The target is a TIR domain-containing protein from Solanum, and the sequence shown may be just one domain of it.

Target: MEEFEQQKISVSLPSLRLDYDVFLSFRGSTREKITKNLYNALDSKGIRVFRDSEGLTQGDEISTGLVEAINDSAAVIAIISSDYASSRWCVEELATFCELSKLVLPVFYKVNPSDVRRQQGTFFNDFRDLERKSKPEKMARWRNAMKTVGGISGWVYNNG

Starting minibinder: QEFEFRKFDSELFEILQKIKEKMSREAFITLLEVLIEQAEDNNATALAQFLRDMLKEVKKEEQ

Structure prediction before any mutation:
């Protein structure tokens, strides 16, 4: 009866402005810590931040809506914690950023960038576990994404 | 536990310059200001100084 159809929202605007300034990628363990602080600092100052409040979907593929949000973001801030690769969805998301040629600013949260780049330290066991459950093609994409992002100069969180 | 500030200076500068091209000037200035505060809050003094220097250059380039 009264359904406010919103299909008109799918119109691609000719504007040079994207829907988001920052896409925030993170593992749920950091949501109430560094991720919350960074989100609030950006949001309170008017930076348009995408933060997936539900995490990734339950299926095997990143949703179309999430891919659209990635494409509509000027940059990605990826908060790479020691358990980032314990979620296949985090590494799938990271691979998607790389495949879409997004500019990624990594935040190495209590991890060494070289361990991210080489999948060593805590990432060694996580990638071994992923390998047991995943096809070689997915593993290659995920390892390449970690290598690429781990090679980007970024923010190293020093707790000492 | 060594801090490699020289390496991240050059690569981080390049990434931030590309990000600057994809946002409004005001949004980019605000992004840098937030990143500086985060660096200071986490005692990343060299990073904070690098970002402050970049912010200074962005502010004087043009309006």
């Amino acid at each position: 009866m009264e359904e406010f159809e919103q299909q008109k929202i799918s119109v691609s605007l000719p504007s040079l402005r994207l829907d988001y300034d920052v896409f925030l990628s993170f593992r749920g363990s950091t949501r109430e810590k560094i991720t919350k602080n960074l989100y609030n600092a950006l949001d309170s100052k008017g930076i348009r931040v995408f933060r997936d409040s539900e995490g990734l979907t339950q299926g095997d593929e990143i949703s179309t809506g999430l891919v659209e949000a990635i494409n509509d973001s000027a940059a990605v801030i990826a908060i790479i914690s020691s358990d980032y690769a314990s979620s296949r969805w985090c590494v799938e998301e990271l691979a998607t950023f790389c495949e879409l040629s997004k500019l990624v600013l990594p935040v190495f949260y209590k991890v060494n960038p070289s361990d991210v780049r080489r999948q060593q330290g805590t990432f060694f066991n996580d990638f071994r576990d992923l390998e047991r459950k995943s096809k070689p093609e997915k593993m290659a994409r995920w390892r390449n994404a970690m290598k690429t992002v781990g090679g980007i100069s970024g923010w190293v969180y020093n707790n000492g | 536990q060594e801090f490699e500030f020289r390496k991240f200076d050059s690569e981080l500068f390049e990434i931030l310059q590309k990000i600057k091209e994809k946002m409004s000037r005001e949004a980019f200035i605000t992004l840098l200001e937030v990143l500086i505060e985060q660096a200071e809050d986490n005692n990343a003094t060299a990073l904070a100084q690098f970002l402050r220097d970049m912010l200074k250059e962005v502010k004087k380039e043009e309006q």

Every structure here is a computed model of target and binder, and every binding outcome is a prediction drawn from those models, not a measurement.

The first candidate carries Q38→K and is predicted to bind less readily than the starting design. Q38, in the binder's second helix, lies against target L38. The lysine variant has no reliable docked position, possibly because a charge is poorly tolerated beside that hydrophobic residue.

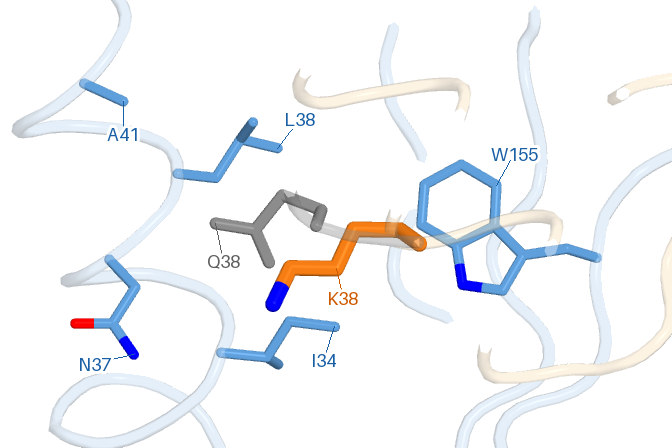
Q38→K near target L38, A41 and W155, with the old side chain gray, the new one orange and target residues blue. Here and below, any dashes link polar atoms that lie close in one sampled model; some don't hold up in repeat predictions, and the text doesn't count them.

After A27→S, L35→V and E37→V, predicted binding is reduced. In the incumbent, still the starting design, A27 grazes target D21 and I47, L35 rests on target W155, and E37 forms a salt bridge with target K45. The variant cannot be placed confidently. A shorter side chain or the lost charge could be responsible, but the changes are not separable.

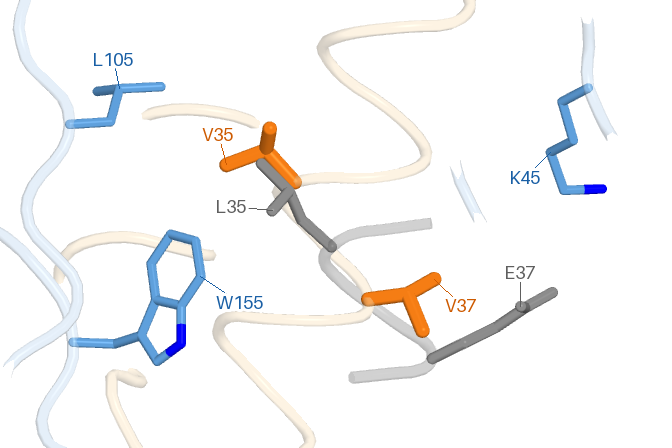
L35→V and E37→V with target K45, L105 and W155.

With K22→L and L31→V in place, modelled binding is weaker than the incumbent's. K22, in the first helix, lies across target A74 and L103, while L31 only brushes target L42 and I47. No dependable complex emerges to show which change matters.

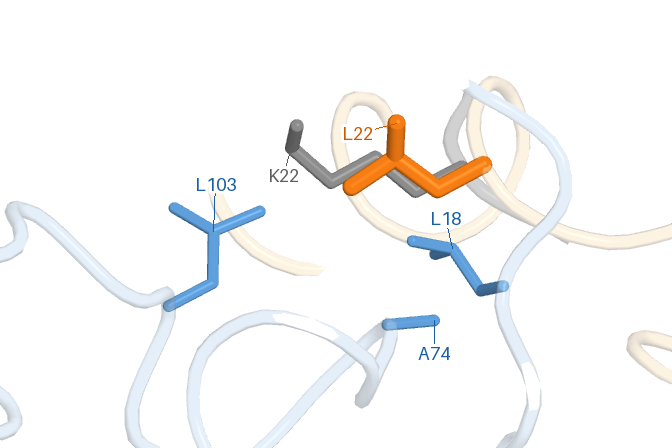
K22→L with target L18, A74 and L103.

Should E11→V, V34→I and E37→F be made, recognition of the target is expected to deteriorate. The changes remove E11's hydrogen bond to the backbone of target S153 and E37's salt bridge, and enlarge V34, which sits against target A41, L42 and K45. The lost polar contacts may matter, though the variant's placement is too uncertain to tell.

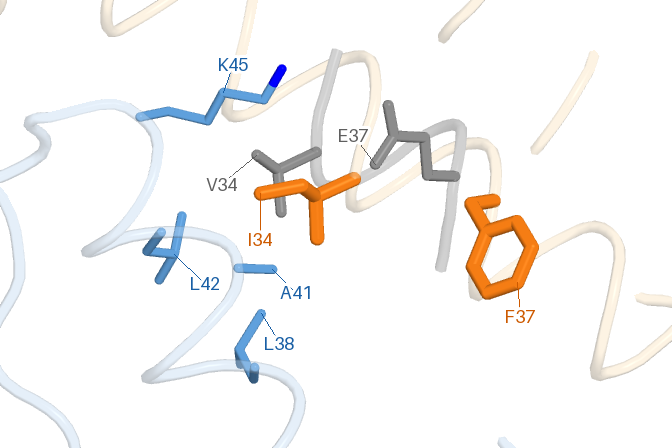
V34→I and E37→F with target L38, A41, L42 and K45.

Against the incumbent, I15→E lowers predicted affinity. I15, in the first helix, meets target I152. The variant has no convincing pose, plausibly because burying a carboxylate against a hydrocarbon side chain is costly.

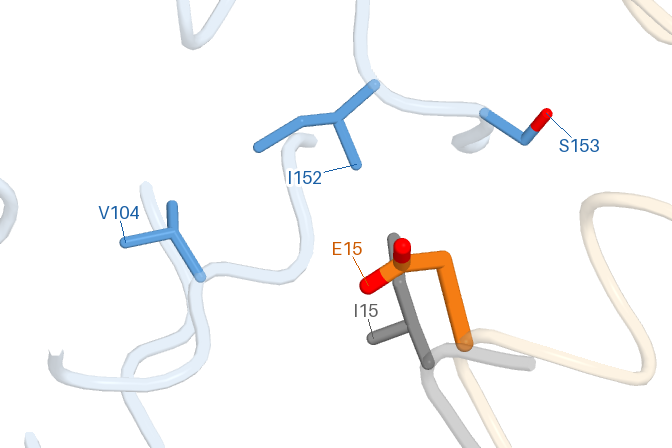
I15→E with target V104, I152 and S153.

The candidate with F8→E is predicted to bind about as before. F8 leans on target S153, which the glutamate hardly reaches, so the ring's contact seems to add little. The starting design remains the incumbent.

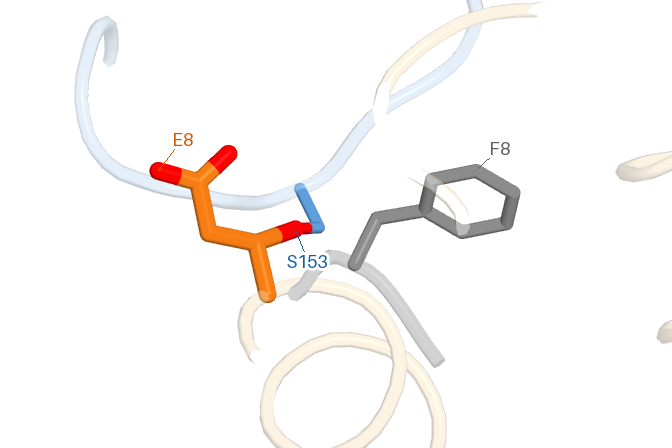
F8→E near target S153, with the old binder laid onto the new pose.

Predicted binding improves after K22→L, A27→R and A44→M. L22 keeps the contact with target A74 but loses L103. R27 forms a salt bridge with target D21, although it also approaches the like-charged target R48. Loop residue 44, previously without a steady partner, now reaches target W155, V156 and Y157. Elsewhere, binder L12 settles on W155, L35 gains a backbone hydrogen bond to it, and Q38 hydrogen-bonds to Y157.

The charge pair and the added hydrophobic coverage are both plausible contributors, but neither is tested alone. This candidate becomes the incumbent, bringing along K22→L, which fared differently when paired with L31→V.

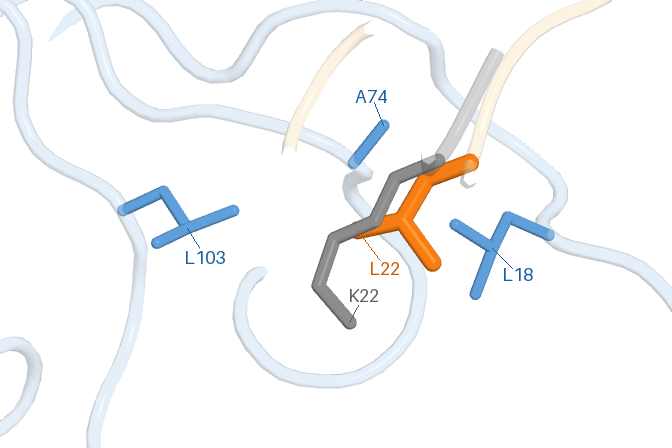
K22→L with target L18, A74 and L103.

With N42→A in place, modelled binding is far stronger than the incumbent's. At the end of the second helix, alanine gives up N42's hydrogen bond to target Y157 but still touches that residue. Binder Q38 gains a backbone hydrogen bond to Y157, while M44 loses its contact there and I15 loses target L105. The smaller side chain may let the helix seat better, though these shifts do not fully explain so large a gain. The change is kept.

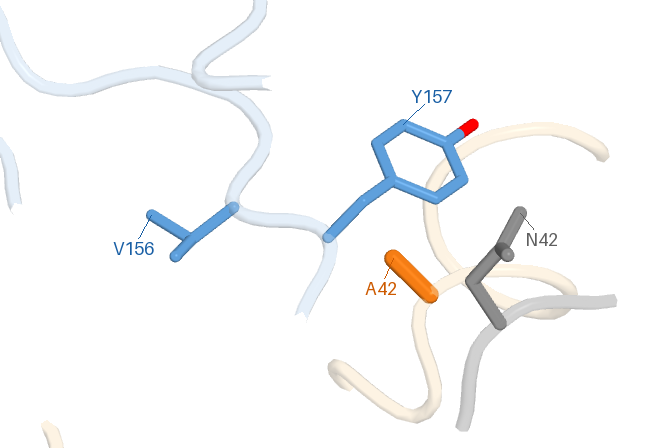
N42→A with target V156 and Y157.

Should I15→Y be made, recognition is expected to deteriorate sharply. I15 now only skims target L103, V104, L105 and I152. Tyrosine presses on V104 and I152, but binder L16 loses target L105 and binder L51 loses target W155. The bulky ring probably props the surfaces apart.

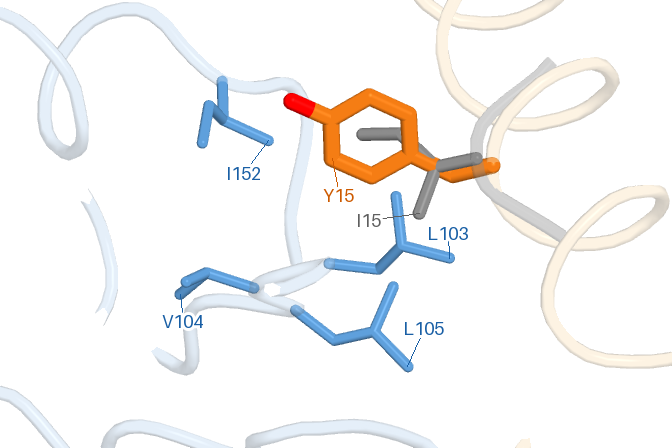
I15→Y with target L103, V104, L105 and I152.

Relative to the incumbent, R27→F and L31→Q greatly lower predicted affinity. Phenylalanine cannot replace R27's salt bridge with target D21, and glutamine puts a polar group where L31 lightly meets target V22, L42 and I47. Either could account for the variant's failure to dock reliably.

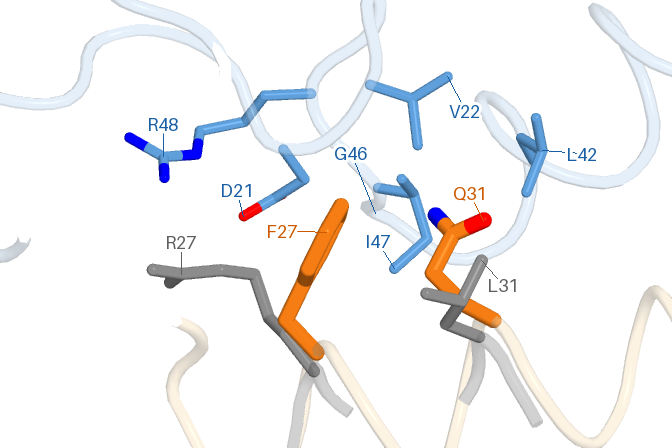
R27→F and L31→Q near target D21, V22, L42, I47 and R48, with the variant laid onto the earlier design's pose.

Given V34→I and Q38→M, the binder is predicted to engage the target more readily. I34 lies on target L42 and K45, where valine met A41 and L42. M38 trades target L38 for W155 and gives up the side-chain hydrogen bond to target Y157, keeping the backbone one. Binder R27 gains packing against target D21 and I47, while E37 loses its salt bridge, which thus appears dispensable here.

A flexible, uncharged methionine may suit this greasy patch better than the lysine tried earlier, although the credit belongs to the pair. Both changes enter the incumbent.

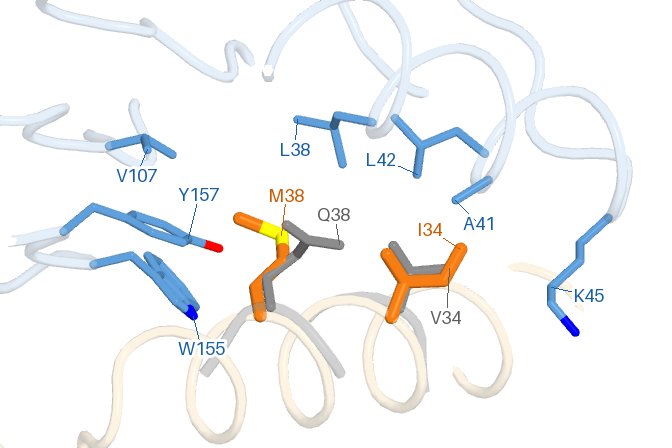
V34→I and Q38→M with target L38, A41, L42, K45, W155 and Y157.

After L12→V and I15→T, predicted binding is essentially unchanged. V12 contacts target S153 in place of W155, and T15 stays loosely against target L103, V104 and L105. Position 15 appears to accept a compact, neutral residue more easily than a charge or a ring. Neither change is adopted.

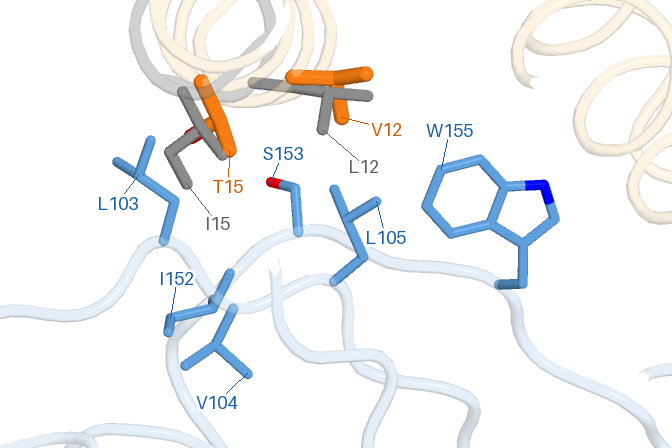
L12→V and I15→T with target L103, V104, L105, S153 and W155.

With L22→M, R27→W and L47→P in place, modelled binding is much weaker than the incumbent's. The changes alter the residue on target A74, remove the salt bridge with target D21, and put proline in the third helix, where leucine meets target W155. No trustworthy pose results. The lost charge and a disrupted helix are both reasonable suspects.

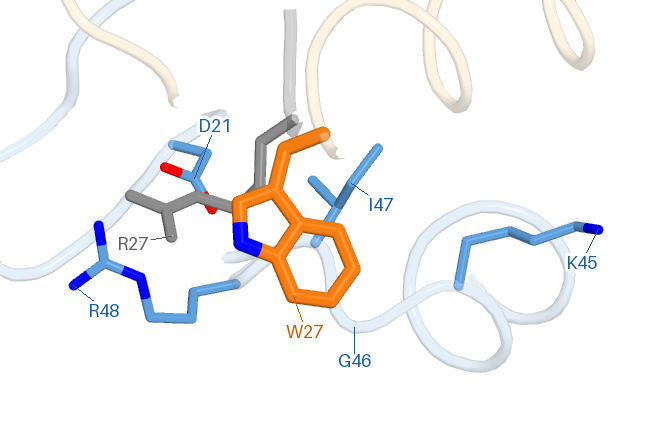
R27→W with target D21, K45, I47 and R48.

Should M23→S and D41→N be made, recognition is expected to fall steeply. In the loop after the first helix, serine replaces M23's packing on target D21 with a hydrogen bond. Binder R27 loses its own packing on D21, N41 drops D41's faint contact with target Y157, and I15 regains target L105. Thinner coverage around D21 may outweigh the new bond, but neither change is isolated.

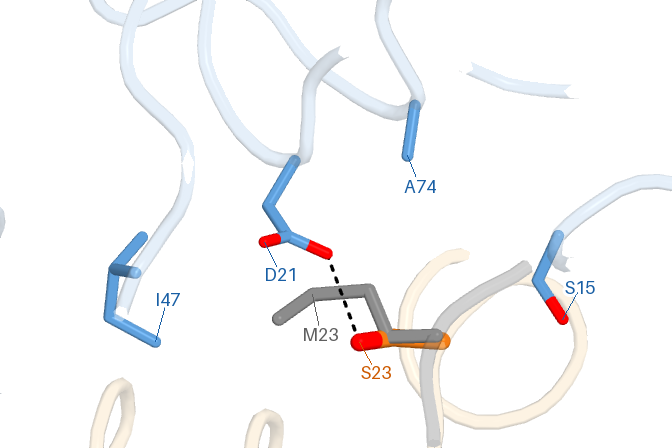
M23→S with target S15, D21, I47 and A74.

Compared with the incumbent, D41→E keeps predicted affinity at baseline. Both acids only graze target Y157, so the extra length seems to offer nothing, and D41 stays.

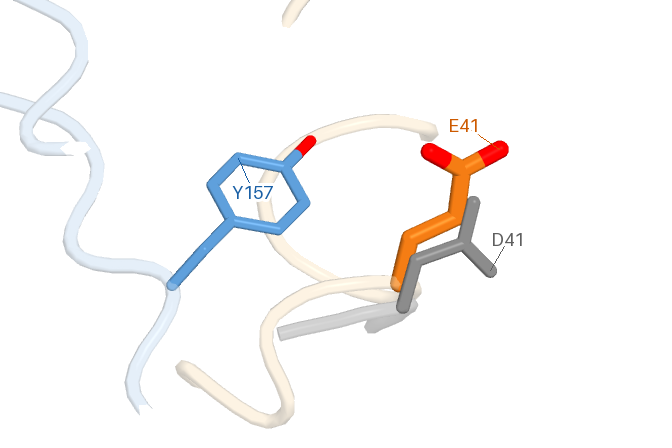
D41→E beside target Y157.

Carrying D9→N, the binder is predicted to bind much as before. D9 has no steady partner, and asparagine merely brushes target S153. Binder F8 gains a backbone hydrogen bond to S153 without evident benefit, and the incumbent stands.

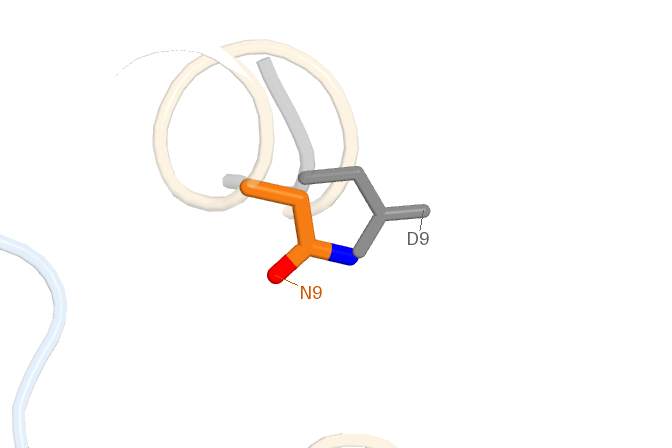
D9→N, with no target residue close enough to be drawn.

The best design overall combines K22→L, A27→R, V34→I, Q38→M, N42→A and A44→M. It has a confidently modelled interface and is predicted to bind far better than the start.

Final minibinder: QEFEFRKFDSELFEILQKIKELMSRERFITLLEILIEMAEDANMTALAQFLRDMLKEVKKEEQ

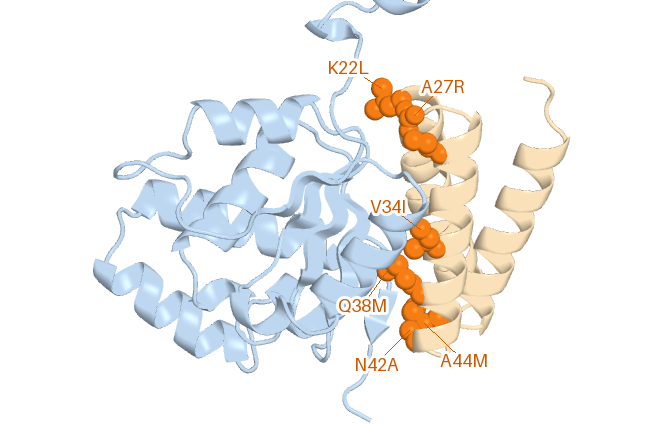
The whole final complex, with the target pale blue, the binder pale orange and side chains that differ from the start as orange spheres.

The predictions favor a largely hydrophobic face centered on target W155, surrounded by binder L12, L35, M38, M44, L47 and L51, with backbone hydrogen bonds from positions 35 and 38 to target W155 and Y157. Aliphatic residues at binder positions 16, 19 and 22 cover target L105, L103, A75 and A74, while T30 and I34 cover target L42, K45 and I47. Target D21 appears best served by arginine at 27 with methionine at 23 alongside. The clearest single preference is for alanine over asparagine at 42, beside target Y157.

The models disfavor glutamate or tyrosine at binder position 15 and lysine at 38. Aromatics at 27, valine or glutamine at 31, serine at 23 and proline at 47 also warrant caution, though each appears only alongside other changes. Peripheral positions 8, 9 and 41 tolerate the substitutions tried, with no predicted gain.